# A nanobody interface with a DNA methyltransferase

The target was methylated-DNA--protein-cysteine methyltransferase from Candidatus Lokiarchaeota archaeon.

Target sequence: MFEQNKKNQLALDSLKFFKDQNKVLNYIEKNRIICFEINALSIDKPIIKLIEVIKKYLIGEKINLYEEIAYLNLKLEIKSKFNSEFSQKVILWILNNLKYGQVMSYCEIGKKINSKAYRAIGNILKNNPFPLIIPCHRVIRNNGEIGGFMGKNDKSWEQNIKKKLLTLEGLEL

Starting nanobody, numbered sequentially along the chain: EVQLVESGGGVVQPGGSLRLSCVASRITVSRVNMAWYRQTPGNQRDWLATILIAGDTLYADSVKGRFTVSRDNAKNTVYLQMNSLRPEDTALYYCRDLYNDYWGQGTLVTVSS

The predicted pose of the binder on its target:
């Protein structure tokens, strides 16, 4: 009898930004996360390579993080994280069309997918579990204002991250 | 063809200063993100600083406060001002176009007591 060799494909559950290290430690403890230091365990080479690619993006390299996920044979569980047909349509359109250094308004995205549900688009992006990889930071308000990031609006540290990501991608704000 | 040409390296005493230049041709330094790296023998190239299209700057922790990256668009040139130099800053210094992955030839900086 021959047991099927299941490929040990790692799935990314989420990517999160934190204001400081104490917020990271509190999140880890509250959610009972098993945590590894990059240097401490060896290990999963695709994880180390993903971290390296994210670091390269953060120093200003022009990188498509979604394509790098696929190249590293990491699974991004879009269907399980976005469980409506509409939310999957929005996310897949953004992944395929809203590229490095580009921005679009919520209204413009709605027009491209033949929908006037602009608030629903906003809620989908507000709850994006994969920022950077799903580039919700590239979606702005119709009036050209940056808008919110990760469900937080003006004068937040989250919006400051959005501004920094757009500046990394060559936007002049 | 694209060329990035570094200059300004040399020998300097600890605590001294140098300014490196990276003159670009066939690309426009204000339309891409530009960076400085250094390499010591037997090691990988280490990122030091980036200047973004918008003019914002990023620094590695090891050089923050001592090194300053800047750009002169009229001369199509990127600079690295290095102050408070230490012996561990001895390396071959490169500039890089982060968008098109072009590198210069490098300029040697030696910090010697």
């Amino acid at each position: 009898m021959f047991e099927q060799n299941k490929k040990n494909q790692l799935a990314l559950d989420s990517l999160k930004f934190f204001k400081d290290q104490n917020k990271v430690l509190n999140y880890i403890e509250k959610n009972r996360i098993i945590c590894f230091e990059i240097n401490a365990l060896s290990i999963d080479k695709p994880i180390i390579k993903l971290i390296e690619v994210i670091k390269k993006y953060l120093i200003g390299e022009k990188i498509n993080l979604y394509e790098e996920i696929a190249y590293l044979n990491l699974k991004l569980e879009i269907k399980s994280k976005f469980n409506s047909e509409f939310s999957q349509k929005v996310i897949l359109w953004i992944l395929n069309n809203l590229k490095y250094g580009q921005v679009m308004s919520y209204c413009e995205i709605g027009k491209k997918i033949n929908s006037k549900a602009y608030r629903a688009i906003g809620n989908i992006l507000k709850n994006n579990p994969f920022p950077l990889i799903i580039p919700c930071h590239r979606v702005i308000r119709n009036n050209g204002e940056i808008g919110g990031f990760m469900g937080k609006n003006d004068k937040s540290w989250e919006q400051n991250i959005k501004k920094k990501l757009l500046t990394l991608e060559g936007l002049e704000l | 063809e694209v060329q990035l040409v570094e200059s300004g390296g040399g020998v300097v005493q600890p605590g001294g200063s140098l300014r490196l230049s990276c003159v670009a041709s066939r690309i426009t330094v204000s339309r891409v993100n530009m960076a400085w790296y250094r390499q010591t023998p037997g090691n990988q190239r280490d990122w030091l600083a980036t200047i973004l299209i918008a003019g914002d700057t990023l620094y590695a922790d090891s050089v923050k406060g001592r090194f300053t990256v800047s750009r002169d668009n009229a001369k199509n040139t990127v600079y690295l001002q290095m102050n408070s130099l230490r012996p561990e800053d001895t390396a071959l210094y490169y500039c890089r176009d982060l968008y098109n992955d072009y590198w210069g030839q490098g300029t040697l900086v030696t910090v010697s007591s």

All structures and binding changes came from a computed assessment of each variant's interface, not from measurement.

## Leucines of CDR2 and CDR3

Relative to the starting parent, L52S was predicted to make the nanobody a far poorer binder. Leu52 in CDR2 had rested against the target's helical Thr167 and Leu168, and the mutant found no reliable binding position. Serine was probably too small and polar to cover that patch.

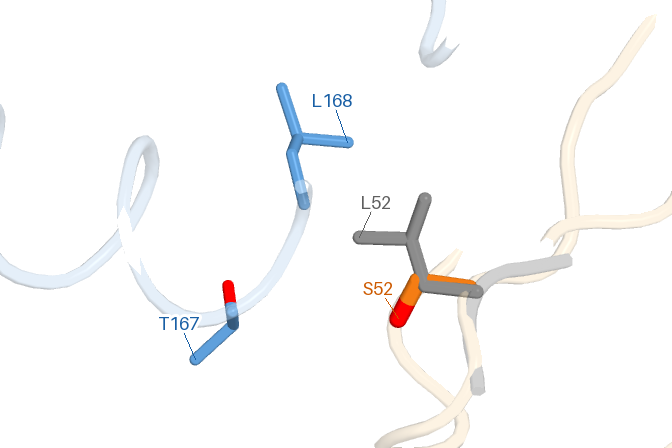
L52S beside the target's Thr167 and Leu168, with the old side chain gray, the new one orange and target residues blue. Throughout, dashed lines are the polar contacts of just the one model drawn; the description keeps to bonds found in a majority of the models.

Modelling L58P with L98R gave severely impaired binding. The binder's Leu58 (CDR2) had lain against the target's Ile59, and its Leu98 (CDR3) against Gly60 and Glu61. No dependable complex emerged, and either proline's backbone constraint or arginine's charged bulk could have been responsible.

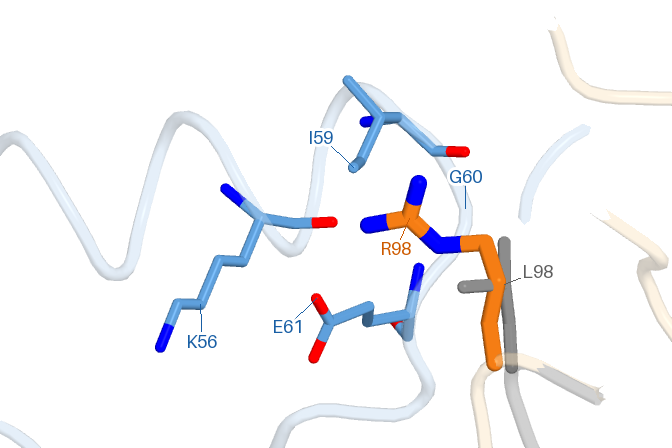
L98R, laid onto the parent's pose, near the target's Lys56, Ile59, Gly60 and Glu61.

When L52P was modelled, the complex was greatly destabilized. No credible arrangement replaced the contact with the target's Thr167 and Leu168. Proline, although nonpolar, shared serine's short reach, suggesting that this position needed leucine's length.

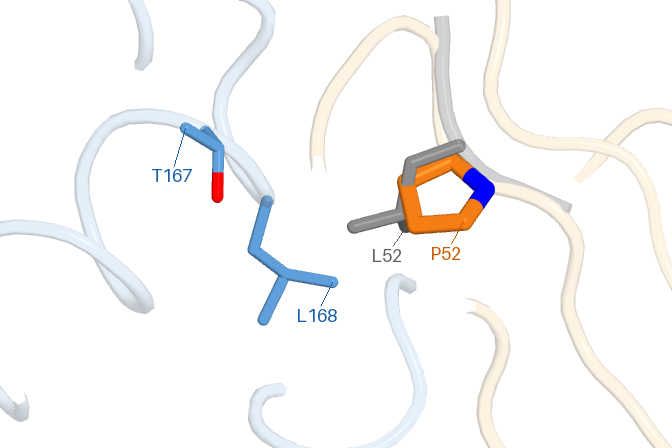
L52P beside the target's Thr167 and Leu168.

Compared with the parent, L98F made a poorer predicted binder. Phenylalanine kept leucine's contacts with the target's Gly60 and Glu61 and added Ile59. The contacts did not explain the decline, though a rigid ring may have fitted this loop awkwardly.

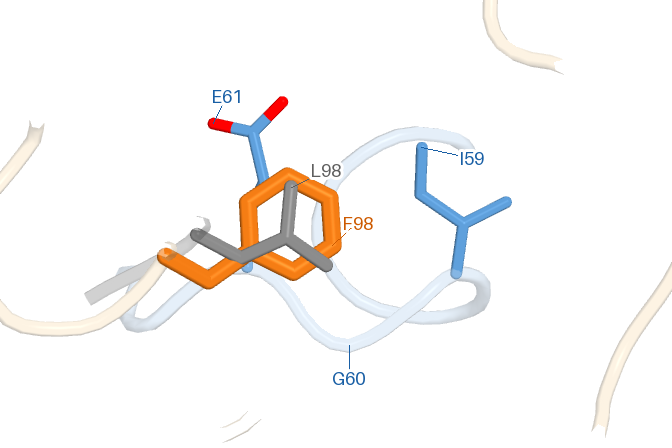
L98F beside the target's Ile59, Gly60 and Glu61.

## The CDR3 tyrosine and the polar contacts

The prediction for Y99R was impaired binding. Tyr99 in CDR3 had packed against the target's Lys62 and Tyr100, whereas arginine only grazed Lys62. The binder's Tyr37 gained a hydrogen bond to the target's Glu61, but its Ala54 lost contact with Glu172. Trading a flat ring for a positive charge beside a lysine was plausibly unfavorable.

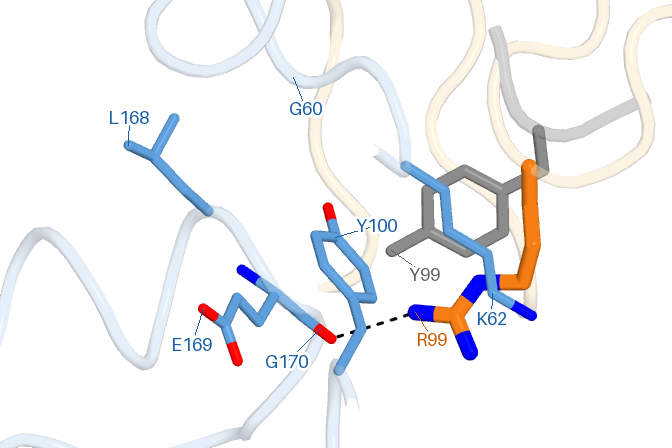
Y99R among the target's Gly60, Lys62, Tyr100, Leu168, Glu169 and Gly170.

With D56E and L58A together, the modelled complex was strongly destabilized. In the parent's CDR2, Asp56 had met the target's Thr167, and Leu58 its Ile59. The mutant could not be placed with confidence, whether because of the longer acid, the lost nonpolar surface or both.

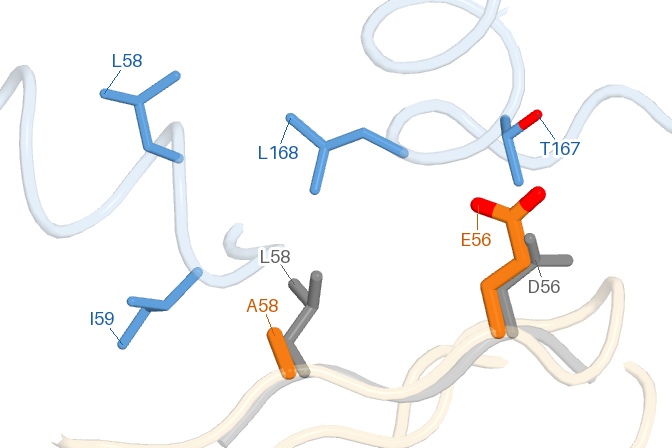
L58A and D56E near the target's Leu58, Ile59, Thr167 and Leu168.

Against the parent, L52R with R96S yielded a much poorer predicted binder, with no trustworthy docking position. One swap put a charge where leucine had covered the target's Thr167 and Leu168. The other removed the salt bridge from Arg96 in CDR3 to the target's Glu61. Their effects could not be separated.

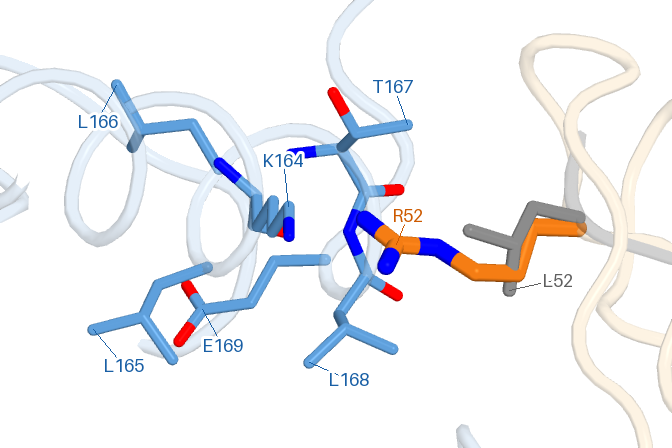
L52R, laid onto the parent's pose, beside target residues Lys164 through Glu169.

For Y99F, computed binding was essentially unaltered, and the parent was retained. Phenylalanine lay against the target's Lys62 and Tyr100 just as tyrosine had. In this parent, the ring seemed to matter more than the hydroxyl.

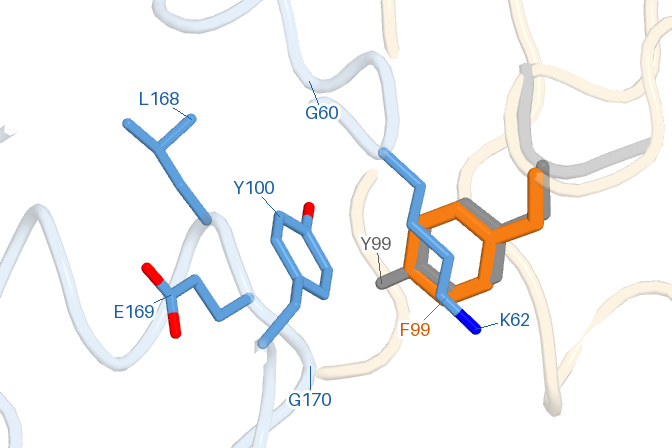
Y99F among the target's Gly60, Lys62, Tyr100, Leu168, Glu169 and Gly170.

When N33E and R96I were modelled together, the complex was severely destabilized and had no well-defined geometry. Asn33 in CDR1 had hydrogen-bonded to the backbone of the target's Gly60 and Leu168, and Arg96 had paired with its Glu61. Glutamate lacks asparagine's hydrogen-bond donor and isoleucine lacks arginine's charge, so either loss could have mattered.

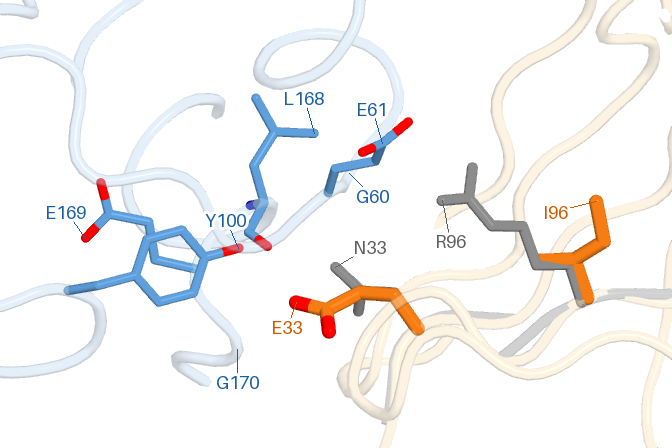
N33E and R96I, laid onto the parent's pose, near the target's Gly60, Glu61, Tyr100 and Leu168 through Gly170.

Relative to the parent, T50I was predicted to bind far more poorly. Thr50 in CDR2 had formed a hydrogen bond to the backbone of the target's Ile59, and the mutant adopted no convincing bound position. Isoleucine kept threonine's branching but added bulk and lacked the hydroxyl, which probably left that backbone without a partner.

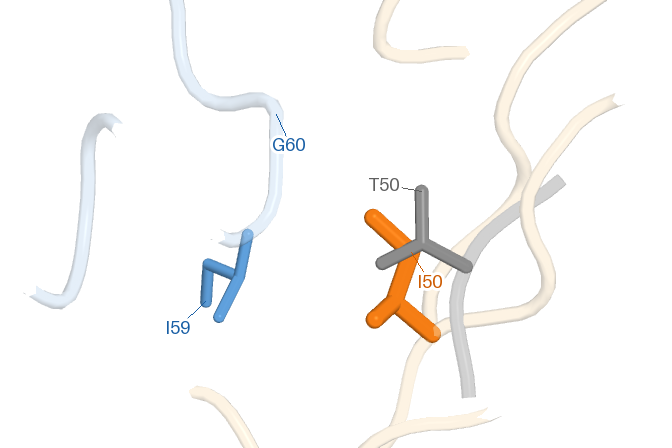
T50I beside the target's Ile59 and Gly60.

## CDR2 and CDR3 along the target's loops and helices

Modelling I53V with A54S gave improved binding, and this mutant became the parent. In CDR2, Val53 kept isoleucine's contact with the target's Gly170. Ala54 had rested on the target's Glu172, whereas serine lightly brushed Thr167, Leu171 and Glu172. The binder's Tyr99 also gained a hydrogen bond to the backbone of the target's Gly170. The pair may have let the interface settle more favorably, but neither swap could be credited alone.

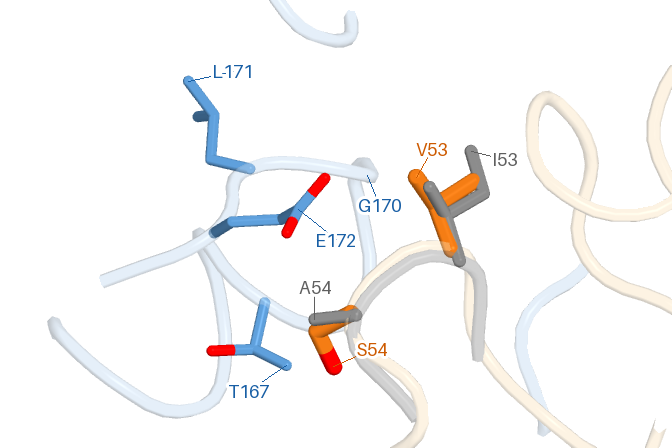
A54S and I53V near the target's Thr167, Gly170, Leu171 and Glu172.

When D56F and Y99F were modelled on this new parent, the complex was destabilized. Phe56 pressed against the target's Thr167, which aspartate had by now only skimmed. Phe99 kept the target's Tyr100 but lost Lys62, along with tyrosine's hydrogen bonds to the backbone of Glu169 and Gly170. The once dispensable hydroxyl may have become useful, although D56F could also have caused the decline.

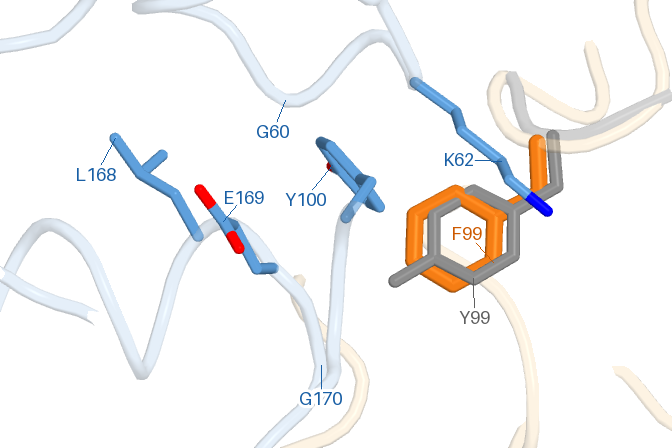
Y99F among the target's Gly60, Lys62, Tyr100, Leu168, Glu169 and Gly170.

Compared with the parent, D56Q made a far poorer predicted binder, for which no reliable complex was found. Asp56 had made only glancing contact with the target's Thr167, too little to explain so large an effect. The short acidic side chain may have helped shape CDR2.

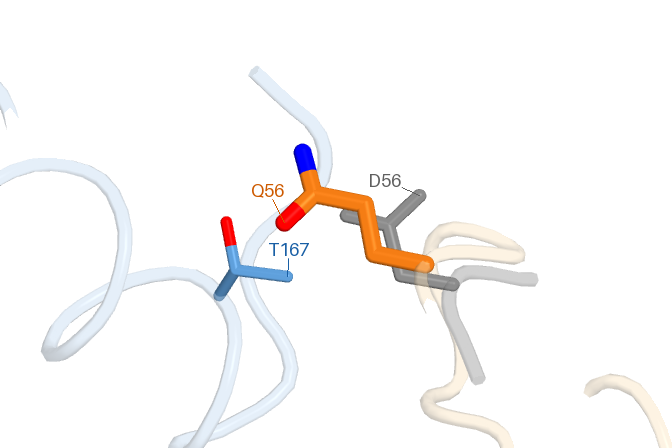
D56Q beside the target's Thr167.

The prediction for L98M was improved binding, and the swap was carried into the next parent. Methionine kept leucine's contacts with the target's Gly60 and Glu61, reached Ile59 and formed a backbone-to-backbone hydrogen bond with Lys62. The binder's Arg96 also gained packing against the target's Glu61. Phenylalanine had reached Ile59 too, so the advantage more likely came from a flexible, unbranched side chain that let the two backbones meet.

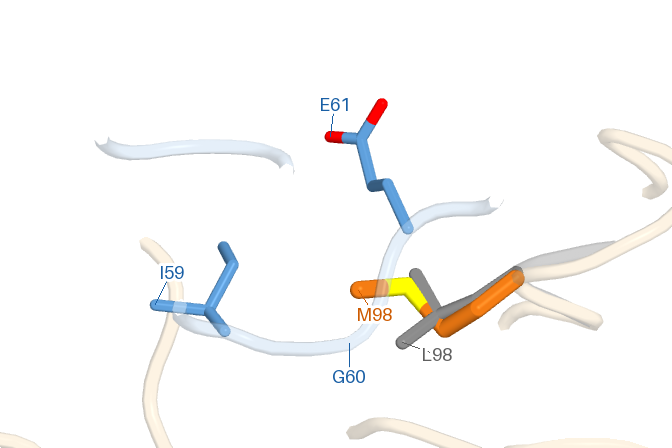
L98M beside the target's Ile59, Gly60 and Glu61.

With S54R, the modelled complex was destabilized. Arginine exchanged serine's light contacts for packing and a salt bridge with the target's Glu172, while the binder's Val53 lost the contact it had acquired with that same residue. The ion pair, probably exposed to water, may not have repaid the lost packing.

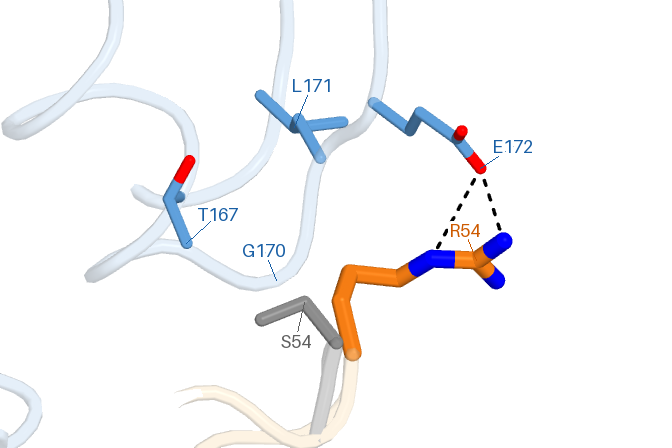
S54R near the target's Thr167, Gly170, Leu171 and Glu172.

Relative to the parent, L58V made the nanobody a much poorer predicted binder. The binder's Leu58 had leaned on the target's Ile59, but valine held no consistent contact with the target. Being one carbon shorter, it apparently could not span the gap.

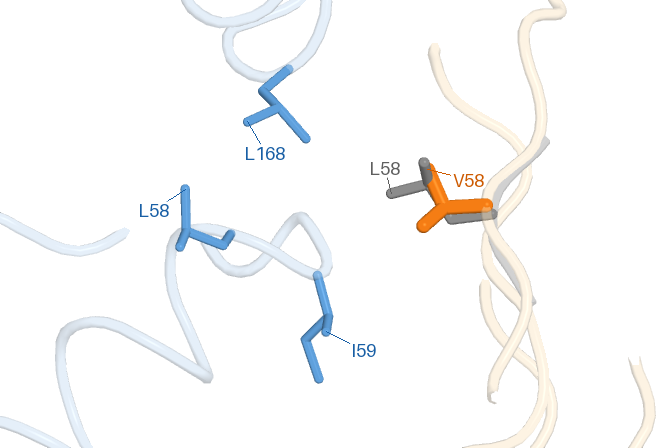
L58V near the target's Leu58, Ile59 and Leu168.

## What the target wanted from a binder

The best design carried I53V, A54S and L98M. It was predicted to bind far better than the starting nanobody, through a confidently modelled interface.

Final sequence: EVQLVESGGGVVQPGGSLRLSCVASRITVSRVNMAWYRQTPGNQRDWLATILVSGDTLYADSVKGRFTVSRDNAKNTVYLQMNSLRPEDTALYYCRDMYNDYWGQGTLVTVSS

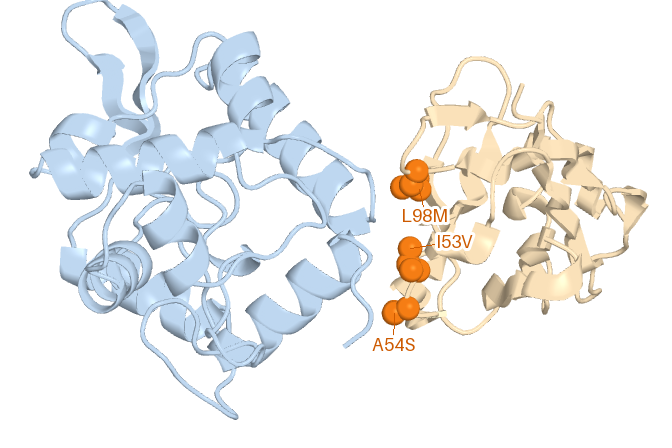
The final complex, with the target pale blue, the binder pale orange and the side chains that differ from the start as orange spheres.

The predictions favored nonpolar cover over two helical patches: the binder's Leu52 on the target's Thr167 and Leu168, and its Leu58, joined by the unvaried framework Trp47, on Ile59. Between these, the binder's Thr50 and Asn33 supplied short polar side chains for the target's backbone, and Arg96 supplied a positive partner for Glu61. Asn33 and Arg96 were changed only in double mutants, so their individual importance remained uncertain.

In CDR3, the models preferred flexible methionine at position 98 and an aromatic ring at 99, where tyrosine could also hydrogen-bond to the backbone of the target's Glu169 and Gly170. In CDR2, they favored the compact pair Val53 and Ser54, with aspartate retained at 56.

The predictions argued against shortening Leu52 or Leu58, replacing Thr50 with isoleucine or Asp56 with glutamine, and introducing phenylalanine at 98 or arginine at 54 or 99. An added contact, even a salt bridge, did not by itself improve predicted binding.